Recognition of a dipteran ribonuclease H1 by a helical minibinder

This site on ribonuclease H1 from Diptera mixes two kinds of chemistry. A long helix exposes nonpolar side chains between charged ones, while a neighboring surface sets tryptophans among lysines and asparagines. A 64-residue minibinder must cover the greasy parts without stranding the polar groups beside them. All structures here are computed, so every effect on binding is a prediction and not a measurement.

Target sequence: MIGNRFRQLLLNMPFYAVAKGRAVGVYLTWPECQRQVTGFTGAKFKKFPTRQQAETFIRENGGSISSSSSDSASNSSVDSQPVCPPTQAVRVLIDNYDGINAACSRIESMKRELDELRSTAADPVSNESDAPRPAKRKKTSNEPPKPVTKLEKYGSYSFLQDEDGYVHVYTDGSCEGNGTAAACAGLGVYFGEGHALNTSQPVSGRATNNCGEIQAASLAIRLAKQHGIKRLTINTDSKFLIDSITKWMPNWKRNQWKLSTGKPVKNQVDFMELDKELAGKNIDIKWNHVDAHCGILGNERADALAREGSAMFRRQKASR

Starting binder: SDLEELMDRASEKLNESDDELFEEFFMEVSFFLYHNPDSDSPKVKRARRLMEEFIDMLRKVINL

In silico complex, binder last:
């Protein structure tokens, strides 16, 4: 299955010929070609379906295919190198794509293995007798969402609450074309069927699913605070979001939002906005994890709103 | 540290989505190991093997 898809991608892959540019040669991606021609006076380049056509274009326009390293996929330090044969250049591209794809597949598998380690209560060794019981429990809930039993008015709007007085909201992020320059992402916030504050928005900044999840939570909290809600349960299918808030953010805040290398925490801007909303007085927030696609209506509604937001992102990107 | 430098160098080779997948796993396994310091635990030994394999993958990605 993967091999056939990989072969189809190779068969459809374009060849970018640069006949005049910073480094003459055949490039297999637009960004590599773009670096050779953007801002270069008199640049000549063209896309072709075959390597032979790309090489012919270069020869016909006075260039040499031996640009100092046609197999220099990184392009980072351009030294004179032997001319890469066409078969060798295709093999290098295949090896790079296969290598990254295999690594990503293995990481998905390793994430499942790690989840199994986290979900097994039984470690037959050291976690035993010395620990007080209360400190072991996460504040996150793994139980079904509490049923909403009561409709309460907050200014011009009414919200459904559970028996403990928590207003329930469902949040979700959505991303199409994840990992590509064409990626589009949205967020959804769902307070209840037909609720006027149900929201679909495009993600701001990077178009990723995790950005959508974080921004949806921030928006939900902001809306709740604006309407005087004092107790809010956020239902999300994002374990990443819940773990970030409950496990990782205390250390990140202590370390000035930097990893131990000094590199900024991924999604720093979005998490700082979420932290700003959480730091406000007079709102108590519970984080509840719900399983995706398990028939939980509020989560399905939030997912639909997020997909609408992703479509808005696409329309905004197309009108630029 | 050397590991976080490997992450930075590998990130230069990855698109945004793949980079986030690597980052998410790195944070998840690092957090698990931080909160489970007992190196003799079978769960910790398995998680350390996952981290070692992840480091090997970073080195391979850097060389692509």
């Amino acid at each position: 299955m993967i091999g056939n898809r990989f072969r189809q991608l190779l068969l459809n892959m374009p060849f970018y010929a640069v006949a005049k540019g910073r480094a003459v040669g055949v490039y297999l991606t637009w960004p590599e070609c773009q670096r050779q021609v953007t801002g270069f006076t008199g640049a000549k380049f063209k896309k072709f379906p075959t390597r032979q056509q790309a090489e012919t274009f270069i020869r016909e326009n006075g260039g040499s295919i031996s640009s100092s390293s046609s197999d220099s996929a990184s392009n980072s330090s351009v030294d004179s190198q032997p001319v890469c044969p066409p078969t060798q250049a295709v093999r290098v591209l295949i090896d790079n794509y296969d290598g990254i794809n295999a690594a990503c597949s293995r990481i998905e598998s390793m994430k499942r293995e790690l989840d199994e380690l986290r979900s097994t209560a039984a470690d037959p060794v050291s976690n035993e007798s010395d620990a007080p019981r209360p400190a072991k429990r996460k504040k996150t809930s793994n139980e079904p969402p509490k049923p909403v039993t009561k409709l309460e008015k907050y200014g011009s709007y009414s919200f459904l609450q559970d028996e403990d007085g928590y207003v329930h909201v469902y949040t979700d992020g959505s991303c199409e074309g994840n990992g590509t320059a064409a990626a589009c992402a949205g967020l959804g916030v769902y307070f209840g069927e037909g609720h006027a504050l149900n929201t679909s928005q495009p993600v701001s900044g990077r178009a990723t699913n995790n950005c959508g999840e974080i921004q949806a939570a921030s928006l939900a909290i902001r809306l709740a605070k604006q309407h005087g809600i004092k107790r809010l349960t956020i239902n999300t299918d994002s374990k990443f979001l819940i773990d970030s808030i409950t496990k990782w953010m205390p250390n990140w805040k202590r370390n000035q939002w930097k990893l131990s290398t000094g590199k900024p925490v991924k999604n720093q801007v979005d998490f700082m906005e979420l932290d700003k909303e959480l730091a406000g007085k007079n709102i108590d927030i519970k984080w509840n994890h719900v399983d995706a696609h398990c028939g939980i209506l509020g989560n399905e509604r939030a997912d639909a709103l997020a997909r609408e937001g992703s479509a808005m992102f696409r329309r905004q990107k197309a009108s630029r | 540290s050397d590991l976080e430098e490997l992450m930075d160098r590998a990130s230069e080779k990855l698109n945004e989505s793949d980079d986030e997948l690597f980052e998410e796993f790195f944070m998840e396994v690092s957090f698990f190991l931080y909160h489970n310091p007992d190196s003799d635990s079978p769960k910790v030994k398995r998680a350390r093997r996952l981290m070692e394999e992840f480091i090997d993958m970073l080195r391979k990605v850097i060389n692509l």

At the outset, binder helices 2 and 3 lay L21, F22, F25, F32, L50, F54 and M57 along the target helix that bears I107, M110 and L114. Binder M27 and F31 rest against target W248. Each variant is built on the current lead, initially this starting design, and all edits are to the binder.

1. The sequence containing N15T/F31H is predicted to bind about as tightly as the current lead, which stays. In helix 2, F31 lies against target K247 and W248, whereas H31 keeps W248 and hydrogen-bonds to N251. Loop residue 15, previously without a steady partner, now touches target G3 and N4. The pose shifts and binder D2 pairs with target K263, yet these new contacts bring no clear advantage.

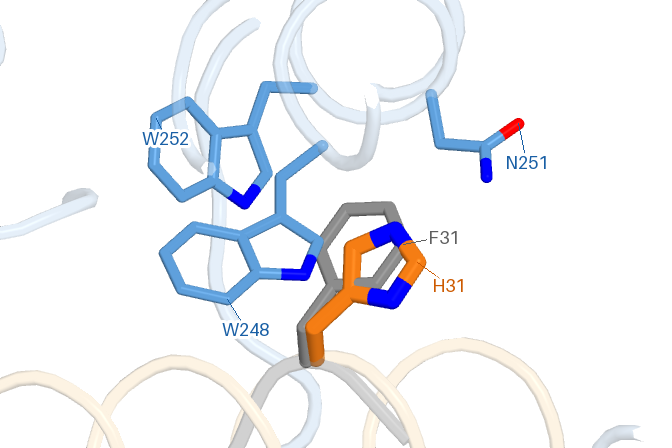
F31H near target W248, N251 and W252, with the old binder laid onto the new pose; in close-ups the old side chain is gray, the new one orange and target residues blue. Each close-up shows one of several predicted models, with close polar atoms joined by dashes; the text counts only contacts that most of the models share.

2. For S17T/F25W, the prediction is far looser binding than the current lead, and no reliable pose emerges. Both positions are in helix 2. S17 has no steady target contact, but F25 nestles among target I107, M110 and K111. The larger indole may not fit there, although the two edits cannot be separated.

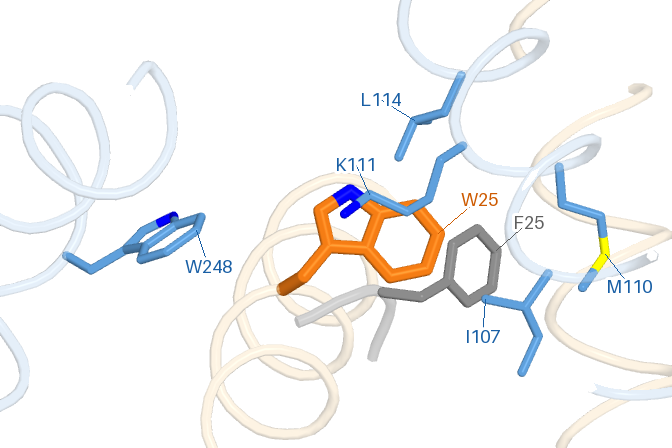
F25W overlaid on the earlier pose, with target I107, M110 and K111.

3. E16I/E24H/F31H probably binds more loosely than the current lead, with the modeled placement uncertain. E16 has no regular partner, and F31H was tolerated in variant 1. Suspicion falls on helix 2 position 24, where a mostly neutral histidine cannot reproduce the salt bridge to target K111, but this remains an inference.

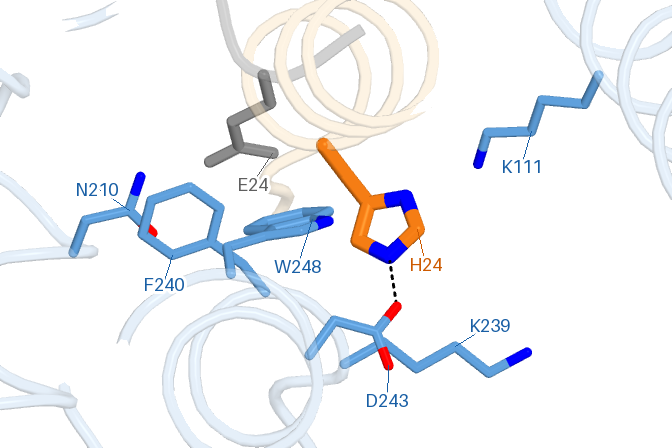
E24H with target K111, K239, D243 and W248.

4. With K13V/E16W/L64S, the binder is expected to bind far less tightly, and it finds no dependable position. K13 in helix 1 only grazes target I100, and E16 makes no lasting contact. The terminal L64 covers target G99 and I100, a nonpolar patch that a small, polar serine would plausibly leave exposed.

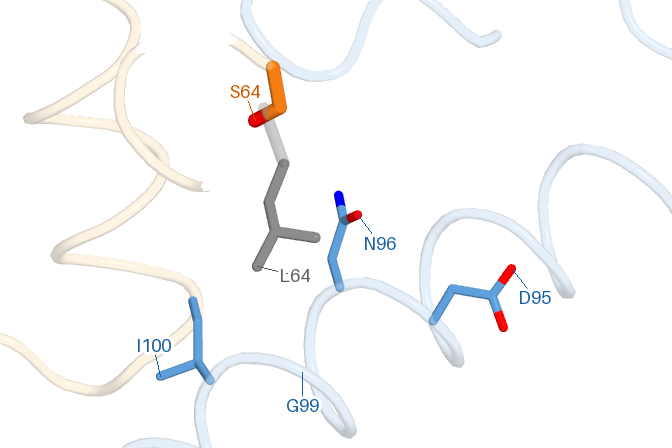
L64S overlaid on the earlier pose, beside target N96, G99 and I100.

5. The sequence containing E24D/F25E/F54M is predicted to bind far more loosely, without a trustworthy pose. Aspartate shortens the side chain that reaches target K111, and methionine replaces a helix 3 ring lying on target I107. F25E puts a carboxylate against I107 and M110, where shedding its water is likely to be costly.

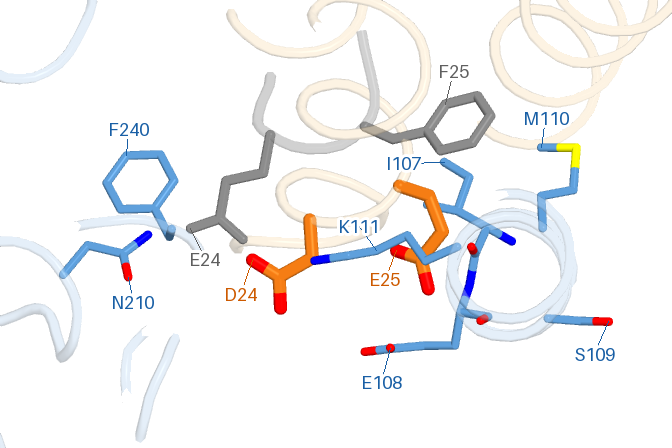
F25E and E24D overlaid on the earlier pose, with target I107, M110 and K111.

6. For F25I/K43H, the computed outcome is far weaker binding and an unresolved placement. K43 in helix 3 lies along target L117 and hydrogen-bonds to the T120 backbone, which histidine may not reach. Isoleucine keeps position 25 nonpolar but is shorter and branched. Larger, charged and smaller replacements for F25 have now all accompanied large losses, suggesting a close fit, though none is tested alone.

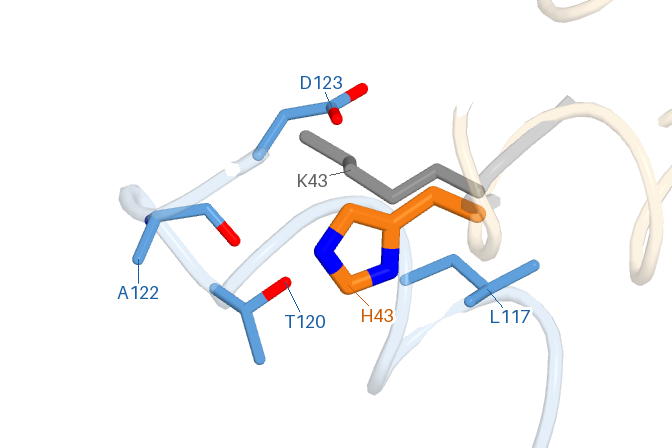
K43H overlaid on the earlier pose, near target L117 and T120.

7. E20S/E28F/L64G is probably far looser than the current lead, and the model cannot place it with confidence. E20 has no steady partner, but E28, also in helix 2, pairs with target K111 and rests on W248. Phenylalanine removes that charge, while glycine at 64 removes the side chain covering target I100. Either could contribute.

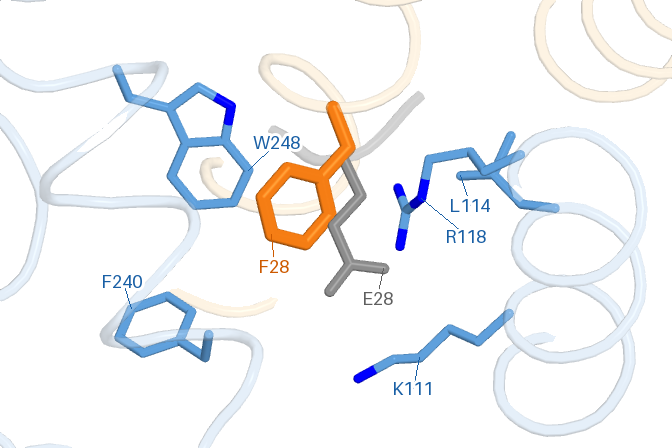
E28F overlaid on the earlier pose, among target K111, R118 and W248.

8. With E24Y/S30D/F31H, the binder is expected to bind more tightly, and this becomes the current lead. Y24 trades the salt bridge for packing against target K111, K239, D243 and W248, and hydrogen-bonds to D243. D30 reaches target L259 and S260, where S30 had no steady contact, and bonds to the backbone and side chain of S260. H31 retains K247 and W248 and adds a hydrogen bond to N251. The pose shifts: binder D8 pairs with target K266 and binder E16 meets target C175 and N209, while binder E28 loses its bridge to K111. Since F31H brought no clear gain in variant 1, the other edits or the combination probably matter.

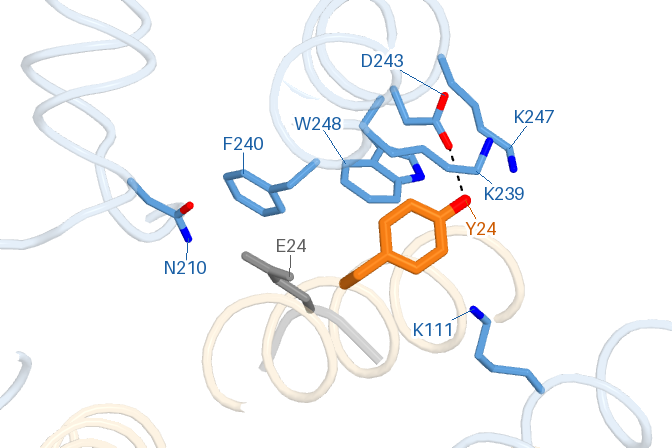
E24Y among target K111, K239, D243 and W248.

9. The sequence containing E12Q/K43Q is predicted to bind with essentially unchanged tightness and is not carried forward. In helix 1, Q12 sits on target G179 and T180 as E12 does, adding a hydrogen bond to the G179 backbone. K43 only brushes target L117 and A121 in this lead, and Q43 settles on L117. Neither charge appears essential here.

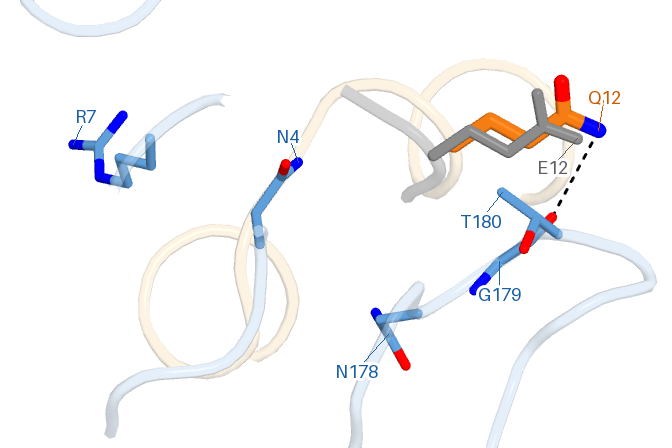
E12Q beside target N178, G179 and T180.

10. For D19I/L50R, the prediction is far looser binding than the current lead, with no credible pose. Isoleucine cannot keep the hydrogen bond from helix 2 residue D19 to target N178. In helix 3, L50 fits against target M110, E113 and L114. Arginine might seem a partner for E113, but it probably forces charge into a largely nonpolar contact.

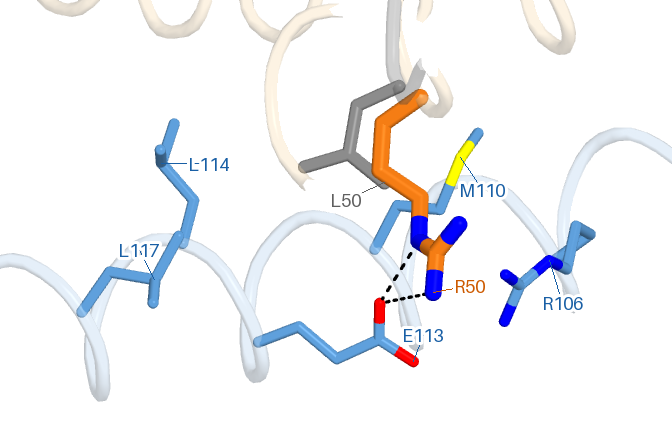
L50R with target M110, E113 and L114.

11. D18E/L64M probably binds more tightly in the model and becomes the current lead. The longer E18 in helix 2 keeps target C104 and extends to I100. M64 covers target N96, G99 and I100 just as leucine does, preserving the nonpolar cover that serine and glycine lack. Elsewhere, binder E20 gains a hydrogen bond to the target K239 backbone, and binder R46 loses a salt bridge to target E113.

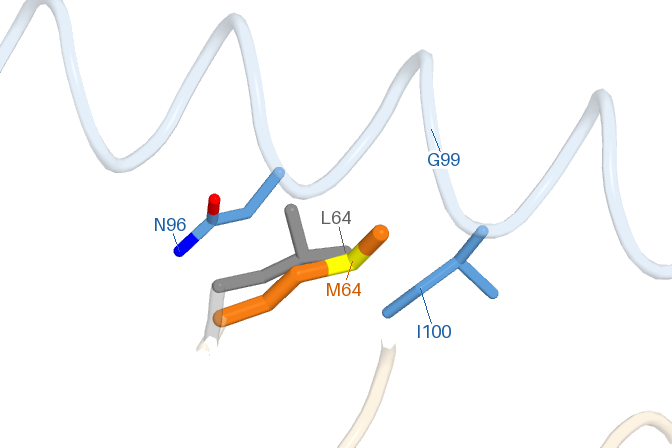
L64M against target N96, G99 and I100.

12. With N15T/E16I/Y34F, the binder is expected to bind more tightly, and all these edits are kept. At the start of helix 2, I16 gives up contact with target S174 and a hydrogen bond to the C175 backbone, packing instead against C175, N178 and N209. E16I also appeared in the weaker variant 3, but with different companions and before position 16 had reached this surface. T15 only skims target N4 and R7, and F34 retains tyrosine's contacts with N251 and N255. Binder R46 regains its bridge, while binder E20 loses its bonds to target S238 and K239. No single edit can be credited.

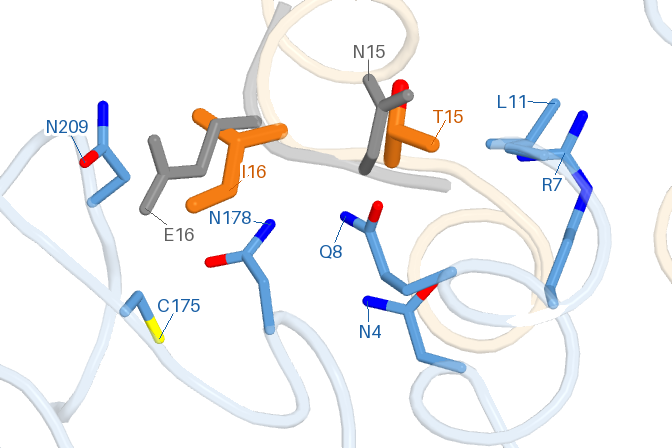
E16I and N15T near target N4, R7, C175, N178 and N209.

13. The sequence containing S17E/H35N is predicted to bind more tightly and becomes the current lead. Both edits lie in helix 2. Position 17 has no steady target contact before or after, and N35 hydrogen-bonds to target N251 as H35 does. The binder's D19 and R46 lose their polar links to target N178 and E113, respectively. The contacts do not explain the gain.

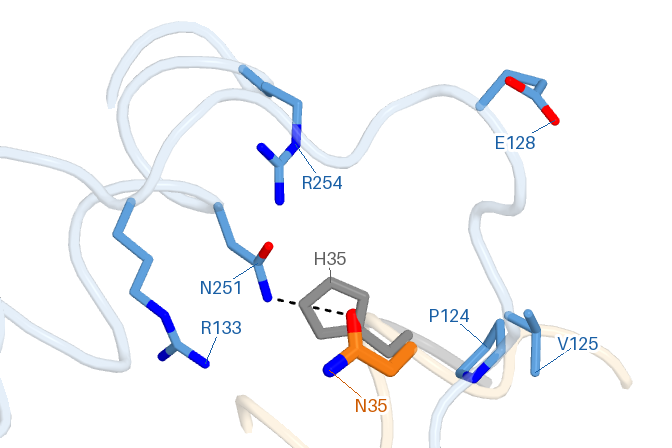
H35N near target P124, N251 and R254.

14. For Y24S/F34Q/N35D, computed binding is on par with the current lead, which is retained. S24 gives up tyrosine's packing and its bond to target D243, making only glancing contact with K111 and W248. Q34 replaces ring packing with hydrogen bonds to target N255 and the K258 backbone, and touches S260. D35 still bonds to N251, while binder E28 comes close to the like-charged target D243. The new bonds may offset the losses, so Y24 is not indispensable in this setting.

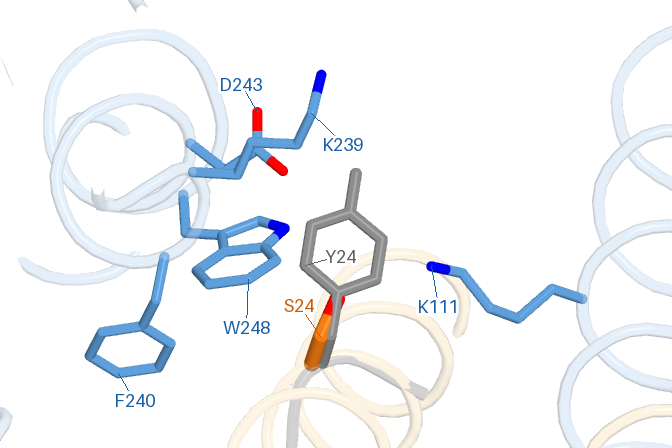
Y24S with target K111, K239, D243 and W248.

The best design overall is variant 13, carrying N15T/E16I/S17E/D18E/E24Y/S30D/F31H/Y34F/H35N/L64M. It is predicted to bind far more tightly than the starting design, with a confidently modeled interface.

Final binder: SDLEELMDRASEKLTIEEDELFEYFFMEVDHFLFNNPDSDSPKVKRARRLMEEFIDMLRKVINM

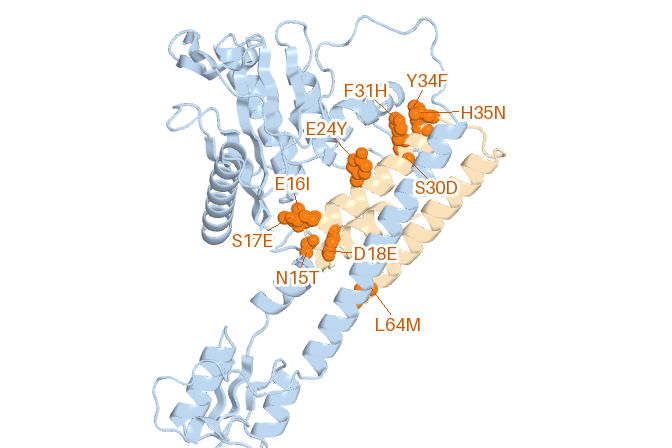
The whole final complex, with the target pale blue, the binder pale orange and side chains that differ from the start shown as orange spheres.

The predictions favor an unbroken nonpolar face against the target helix: binder L21, F22, F25, F54 and M57 around I107, L50 at M110 and L114, and F32 at L114 and L117. Position 64 suits leucine or methionine over target I100, and binder M27 covers target W248 and W252.

Around that face, the models favor matched polar groups. Binder D8 pairs with target R206 and K266, E28 with R118 and K247, and E53 with R106. Binder D30 bonds to target S260, and H31 and N35 to N251. Isoleucine at 16 and tyrosine at 24 fit the final pose, although positions 12, 24, 34, 35 and 43 tolerate alternatives. The changes to avoid, each inferred from combined edits, are replacing F25, putting charge at 50, removing the acid at 28 and shrinking the side chain at 64.